User: The target is a YdaS family helix-turn-helix protein from Terasakiella.

Target sequence: MNDHLKEQAQQALKKALEPRGMKAAVSRAVGITIAAVSKWPVCPDEHVATVENVTGVSRQVLRPDLAEIFGKPPSAAE

Starting antibody Fv, each chain numbered sequentially: VH: EVKLEESGGGLVQPGGSMKLSCAASGFTFNSHIMDWVRQSPEKGLEWVAEILNPKNPKAIHYAESVKGRFTVSRDDSKSSVYLQMNSLRAEDTGIYYCSGPDFEYWGQGTLVTVSA VL: QVVLTQSPGIMSASPGEKVTITCSASSSVDEIYWFQQKPGTSPKLWIYSTSNLESGVPARFRGSGSGTSYSLTISRMEAEDAATYYCQQGGASPLTFGGGTKLEIK

Computed backbone of the complex, before any changes:
């Protein structure tokens, strides 16, 4: 992973989880602990769709390093 | 500053339907989690439903006791959350609050009474 | 689902007494929220994420705990602290509340 894209992915996740209660909402949706969510360095590949659905932050923003695989983001979060 | 106001409660017969509304003001609504919680003397506080994204049914969760009967929705252009309640039962009686984000703010509640 | 059991159900405290209200979870949770409710009003968020006081909450309140055992403590009871307190967990689906602890002033 490009260091610049890794930093973008880290910052995107930090901002996505910043609203109070968002870590808990992601924790419920993924089925892991809030502590586990808090330790993610970037949004995990297997949880990107779920985190997008819960937070409203697009998968392309959460993981810019994977943008070719995802294609263009939808016009509304799904 | 931040206000949540529930409306639409009242008396309804078992098996009936009712739609509750929650109007929000004083914060940016469209990216926040909103919840419905009800309160009764018998069961205390009971979580009912939460909604994150009006276009994604996977971003909507329900308590088991209301699944299939209640539908939560939101209209971000009106800063509003709704609870459609169908097939109402006596045990659905209570004060219904909307709350959010993350239970930070609560409305005054609207009373729903389900009685023959 | 995670069942939250509060203890005691009802208690009285004199002004200046230390008050401790407990919340036990049937399985481990990461954090607990506490709500205060006075008669005729809606619940108010009081303590979030176990130990953080909501804005406007007096410093005499403290939240603590981990795993299955959590508490709300008032270092010195004041008359205005008389209310019902509820714990709540949101780390596991479905979200659940405790049955409440009614705290009365003597």

Expert: All structures and mutation effects here come from computational prediction, not measurement.

User: What does heavy S31V + light G90S + light S93T + light L95I do?

Expert: Predicted stability is essentially unchanged, so the starting design remains the current lead. Light S90 keeps the backbone hydrogen bond to target R28, light I95 rests against that arginine as leucine did, and light T93 still only grazes it. Heavy V31 gives up a faint contact with target M22.

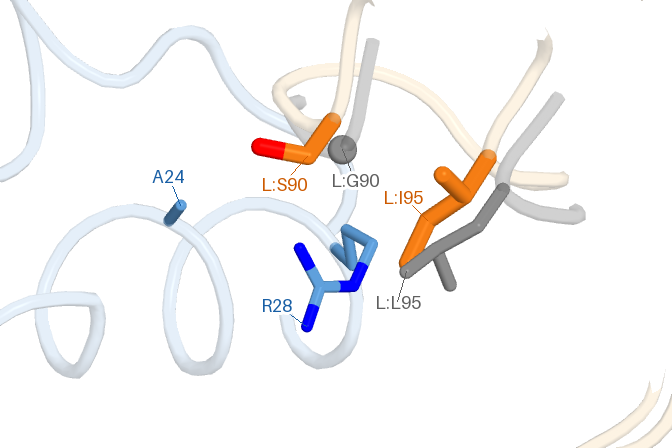
Light G90S and L95I near target A24 and R28, with old side chains gray, new ones orange and target residues blue. Here and below, any dashes link polar atoms that lie close in one sampled model; the discussion ignores those that don't recur across predictions.

User: And heavy D102G + light D30E + light I32V + light G90I?

Expert: This variant is predicted to stabilize the complex and becomes the current lead. Light I90 adds nonpolar contact with target A24 while keeping its backbone bond to R28. Light E30, like the aspartate, hydrogen-bonds to the backbone of target I34 and A35, and light V32 stays off the interface. Heavy G102 gives up most contact with target R20 and G21, and light G91 loses its bond to target S27. The new packing may outweigh these losses, though no mutation is isolated.

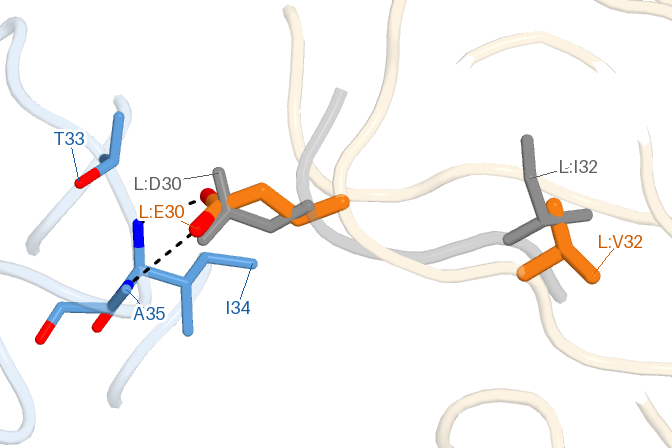
Light D30E and I32V with target T33, I34 and A35.

User: What about heavy S31K + heavy L52I + light S93L?

Expert: Together they are predicted to stabilize the complex, giving a new current lead. Heavy I52 reaches target M22 as well as V54, and heavy A59 also settles against V54. Light L93 lies against target R28, which serine only brushed, while heavy K31 stays peripheral. Fuller burial of nonpolar surface is a plausible reason.

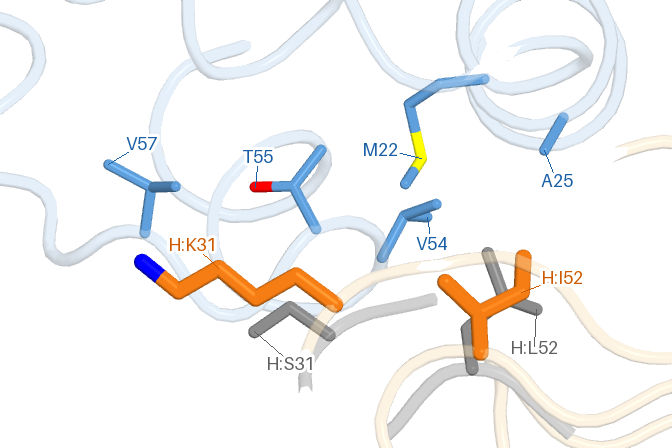
Heavy L52I and S31K with target M22, A25, V54, T55 and V57.

User: How does heavy N53V + heavy E104H + light L95F fare?

Expert: It is predicted to destabilize the complex severely and is dropped. No reliable binding arrangement emerges, so only the old contacts offer clues. Valine cannot make heavy N53's side-chain hydrogen bond to the backbone of target N53, and histidine cannot replace heavy E104's salt bridge with target R20. Light F95 also puts more bulk where leucine met target R28.

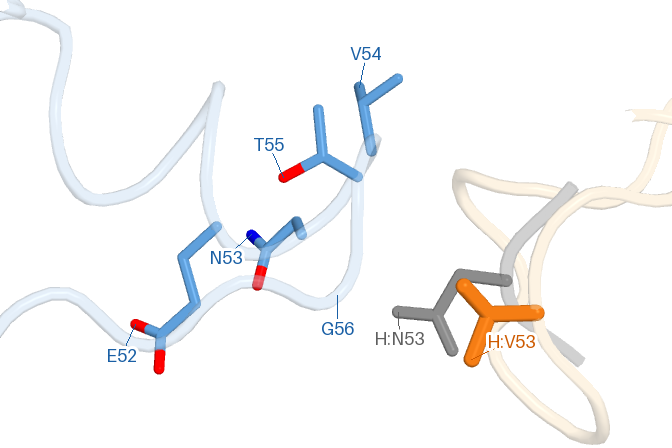
Heavy N53V laid onto the earlier design's pose, beside target E52 through G56.

User: What happens with heavy N56Y + heavy G102L + light G91P + light L93Q?

Expert: A large destabilization is predicted, so the current lead stands. Heavy Y56 hydrogen-bonds to target T50 where asparagine bonded to target N53. Heavy L102 meets target G21 and light P91 meets target I34, but light Q93 loosens from target R28. Heavy H32, I33 and A59 lose their packing with target P19, M22 and V54, respectively, suggesting a shifted fit.

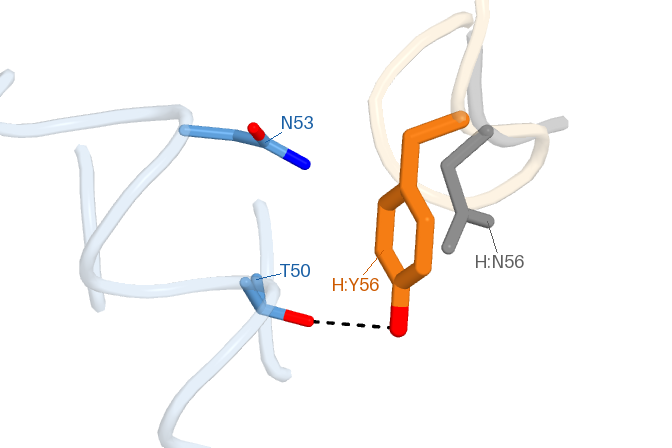
Heavy N56Y with target T50 and N53, the old binder laid onto the new pose.

User: And heavy G102D + heavy E104Y + light I90F?

Expert: This set is also predicted to destabilize the complex sharply and is discarded. Heavy D102 regains contact with target R20 and G21, and light F90 keeps isoleucine's contacts. However, heavy Y104 touches R20 without a charge to pair with it, and light E54's salt bridge to R20 disappears too. Losing that charge pairing is the likeliest cause.

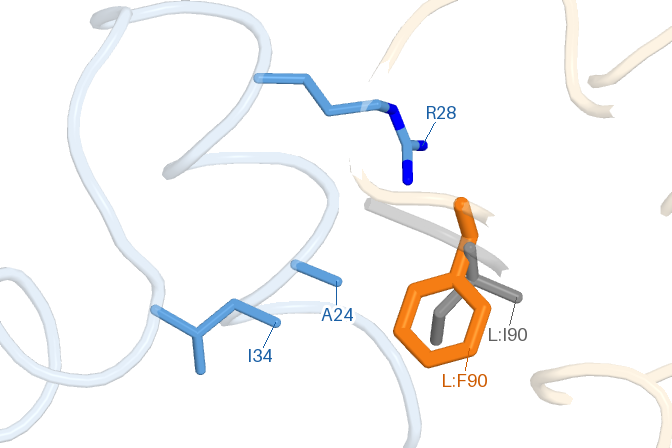
Light I90F with target A24, R28 and I34.

User: What does heavy N53D + light L93F do?

Expert: The pair is predicted to destabilize the complex and is not kept. Heavy D53 loses the hydrogen bond to the backbone of target N53, perhaps because aspartate cannot donate one as asparagine can. Heavy A59 also leaves target V54, while light F93 maintains contact with target R28.

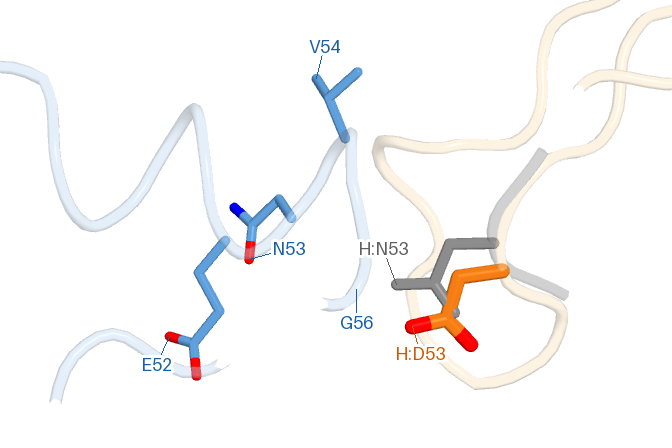
Heavy N53D with target E52, N53, V54 and G56.

User: How about heavy P54E + heavy N56Y + heavy P101V?

Expert: These are predicted to stabilize the complex and form the new current lead. Heavy Y56 now hydrogen-bonds to target E52 and lies across target E52, N53 and G56, covering more than asparagine did. Heavy N53 and K55 gain bonds to the backbone of target V54 and G56, respectively, although heavy A59 loosens from V54. Heavy E54 makes no lasting contact, and heavy V101 only skims target R20. Removing the prolines may let the loops settle, which could explain why this tyrosine sits differently than before.

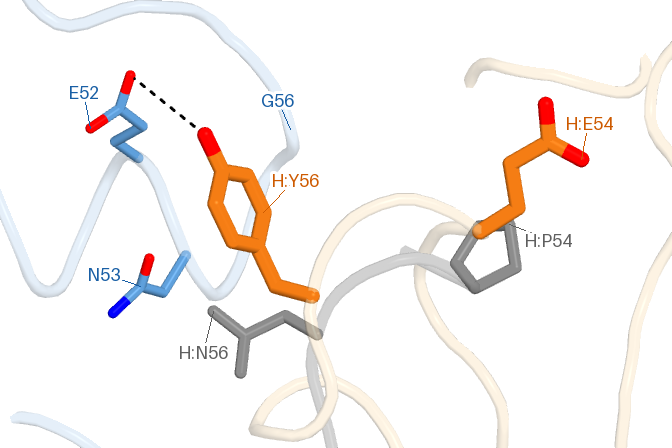
Heavy N56Y and P54E with target E52, N53 and G56.

User: What follows from heavy V101E + light E30D + light L93T + light L95I?

Expert: The complex is predicted to be strongly destabilized, so the current lead stays. Light D30 keeps glutamate's contacts, and heavy E101 remains marginal to target R20. At target R28, light I95 moves closer but light T93 pulls away. Heavy N53 and K55 lose their hold on target G56, and heavy H32 on target P19. These scattered losses may add up, but none can be traced to one mutation.

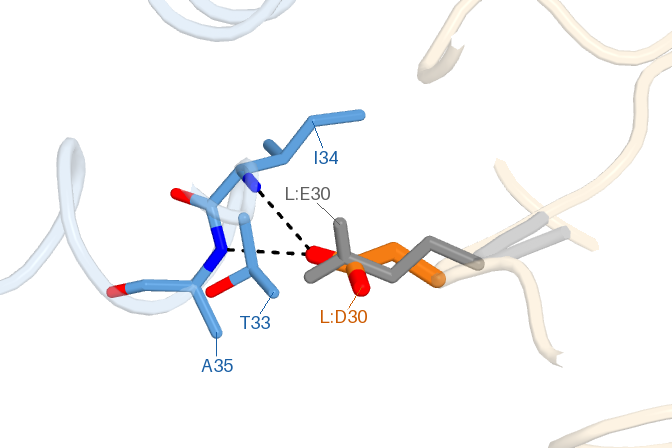
Light E30D with target T33, I34 and A35.

User: And light E31P + light Y48F?

Expert: Destabilization is predicted, and neither mutation is carried forward. Light P31 still touches target I34, and light F48 still touches target R20. Neighboring light E30, however, loses its packing with target T33 and I34 and its bond to the I34 backbone. Proline may bend the loop enough to displace it.

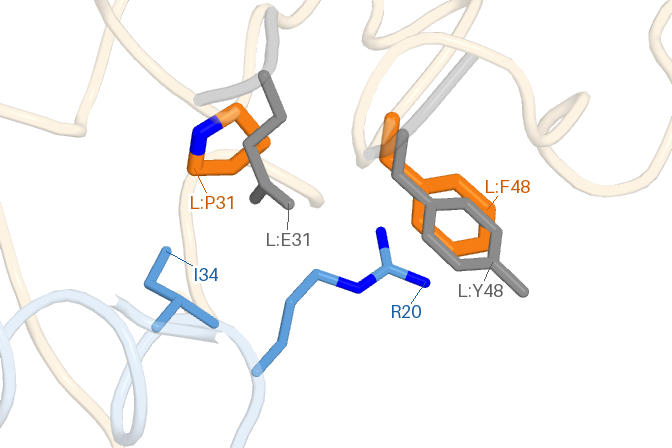
Light E31P and Y48F with target R20 and I34.

User: What about heavy N53T + heavy Y56N + light E30D + light L93S?

Expert: This combination is predicted to destabilize the complex greatly and is set aside. Heavy T53 loses the bonds to the backbone of target N53 and V54, and heavy K55 loses its bond to target G56. Heavy N56 bonds to target N53 but gives up tyrosine's reach to target E52 and G56. Light S93 hardly meets target R28, while light D30 preserves its contacts. The thinner network around heavy CDR-H2 probably contributes.

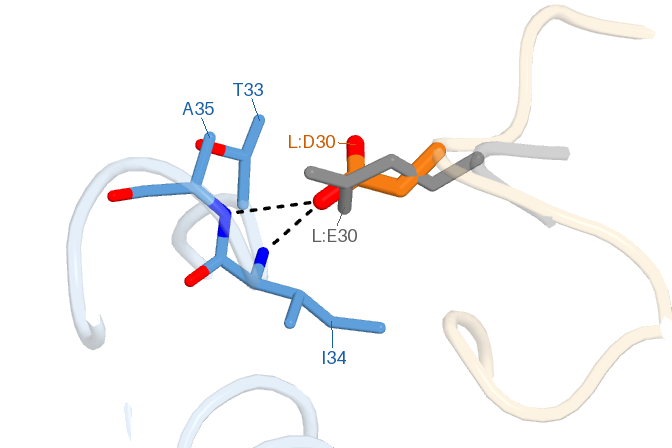
Light E30D beside target T33, I34 and A35.

User: How does heavy K58A + light A92T do?

Expert: It is predicted to stabilize the complex and takes over as the current lead. Before and after, heavy position 58 only brushes target N53, and light position 92 only brushes target R28. The contacts do not explain the gain.

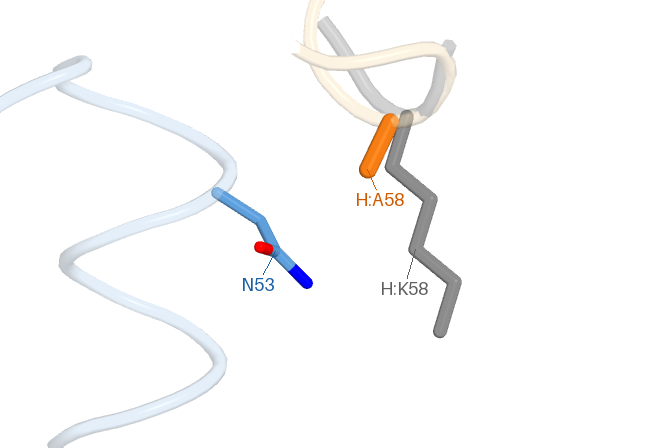
Heavy K58A near target N53.

User: And heavy A59I + light Y33R?

Expert: The prediction is a much less stable complex, so both are dropped. Heavy I59 presses closer to target N53 and V54, and heavy G102 gains a backbone bond to target R20. Yet heavy I52 loses target M22, heavy N53 loses packing with target G56, and heavy Y56 loses its bond to target E52. Isoleucine may wedge the loop away, and light R33, though only lightly in contact, brings positive charge near target R20.

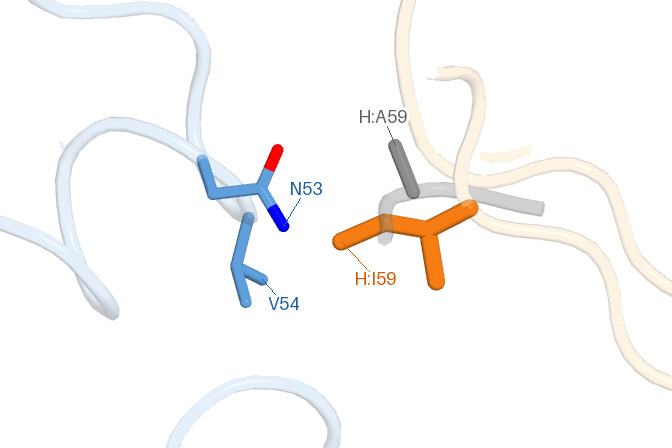
Heavy A59I with target N53 and V54.

User: What does light E30Y + light L93F do?

Expert: The variant is predicted to destabilize the complex markedly and is not adopted. Light F93 still lies against target R28. Light Y30 touches target I34 and A35 but loses glutamate's bonds to their backbone and its contact with target T33. Those backbone NH groups appear to start a helix, where a carboxylate is a natural partner.

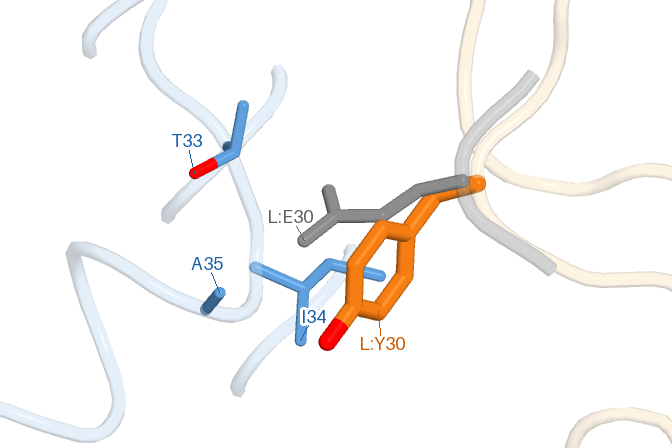
Light E30Y with target T33, I34 and A35.

User: How about heavy G102T + light E30L?

Expert: Predicted stability falls steeply, leaving the current lead in place. Heavy T102 adds packing with target R20 and G21 and a bond to the R20 backbone. Light L30 touches target T33 and I34 but cannot accept the backbone hydrogen bonds, again suggesting that the carboxylate matters. Heavy N53, light E31 and light L45 also lose packing with target G56, I34 and R20, respectively.

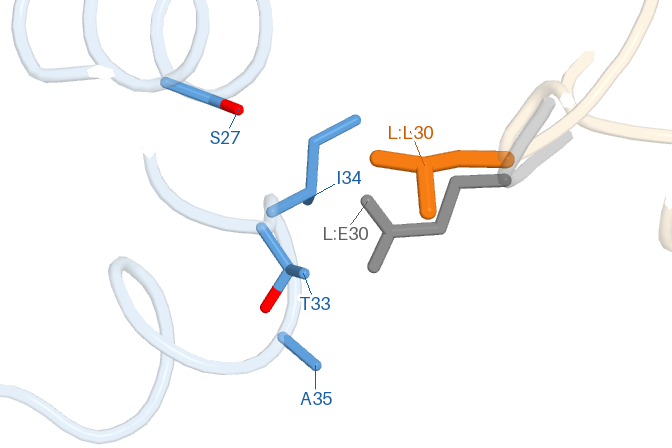
Light E30L with target S27, T33, I34 and A35.

User: And heavy I52K + heavy V101P?

Expert: These are predicted to destabilize the complex substantially and are not kept. Heavy K52 retains target V54 but trades M22 for A25, placing its positive charge close to target R28. Repulsion and a charge in a nonpolar patch could both be costly. Heavy P101 skims target R20 as valine did, though it may also alter the loop.

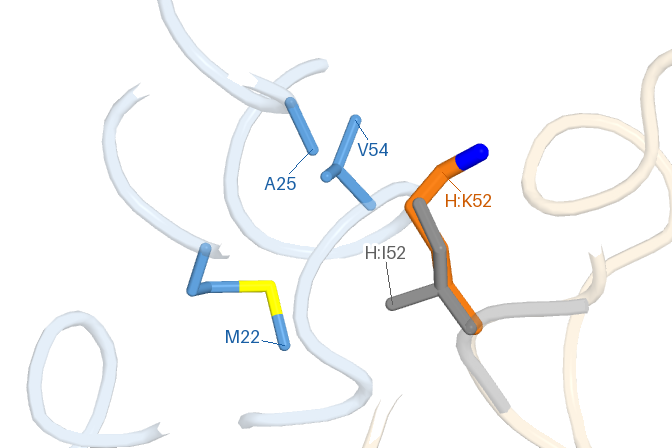
Heavy I52K with target M22, A25 and V54.

User: What happens with heavy N53L + light Y33F + light L93R?

Expert: Severe destabilization is predicted, and the current lead is retained. The variant has no dependable modelled pose, so any explanation is tentative. Leucine cannot make heavy N53's side-chain bonds to the backbone of target N53 and V54, and light R93 would put a like charge beside target R28. Light Y33F removes a hydroxyl from a residue that only grazed target R20.

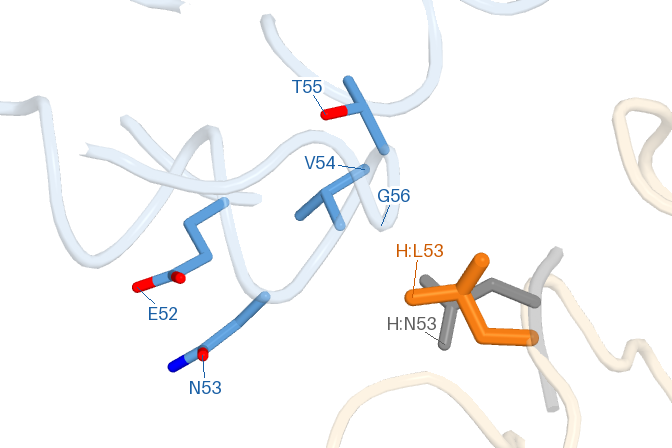
Heavy N53L laid onto the earlier design's pose, beside target E52 through G56.

User: Which design is best overall?

Expert: The current lead, completed by heavy K58A + light A92T, is predicted to form a far more stable complex than the start, with a confidently modelled interface.

Its sequence: VH: EVKLEESGGGLVQPGGSMKLSCAASGFTFNKHIMDWVRQSPEKGLEWVAEIINEKYPAAIHYAESVKGRFTVSRDDSKSSVYLQMNSLRAEDTGIYYCSGVGFEYWGQGTLVTVSA VL: QVVLTQSPGIMSASPGEKVTITCSASSSVEEVYWFQQKPGTSPKLWIYSTSNLESGVPARFRGSGSGTSYSLTISRMEAEDAATYYCQQIGTLPLTFGGGTKLEIK

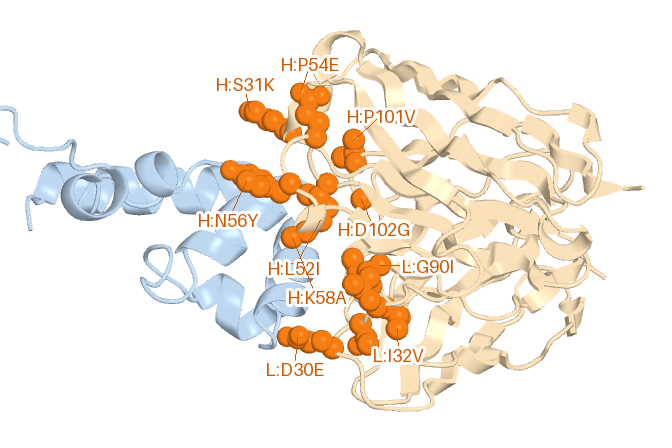
The whole final complex, with the target pale blue, the binder pale orange and side chains that differ from the start as orange spheres.

User: What does this target want from a binder?

Expert: The predictions favor acidic partners for its arginines: heavy E104 and light E54 for target R20, and heavy E50 for target R28. Light L45 and Y48 also flank R20, and light L93 and L95 flank R28. They favor a carboxylate at light 30, glutamate in the best design, for the backbone of target I34 and A35. Aliphatic side chains suit heavy 33 and 52, around target M22 and V54, and light 90, at target A24. Along target E52 to G56, they favor hydrogen bonding from heavy N53, K55 and a well-seated Y56.

They disfavor replacing heavy N53 or E104, removing the acid at light 30, and adding positive charge near the target's arginines. Extra bulk at heavy 59 or 102 and proline at light 31 also accompany predicted losses. Because every variant combines mutations, these preferences are inferences, and added contacts seem to help only when the existing ones survive or are adequately replaced.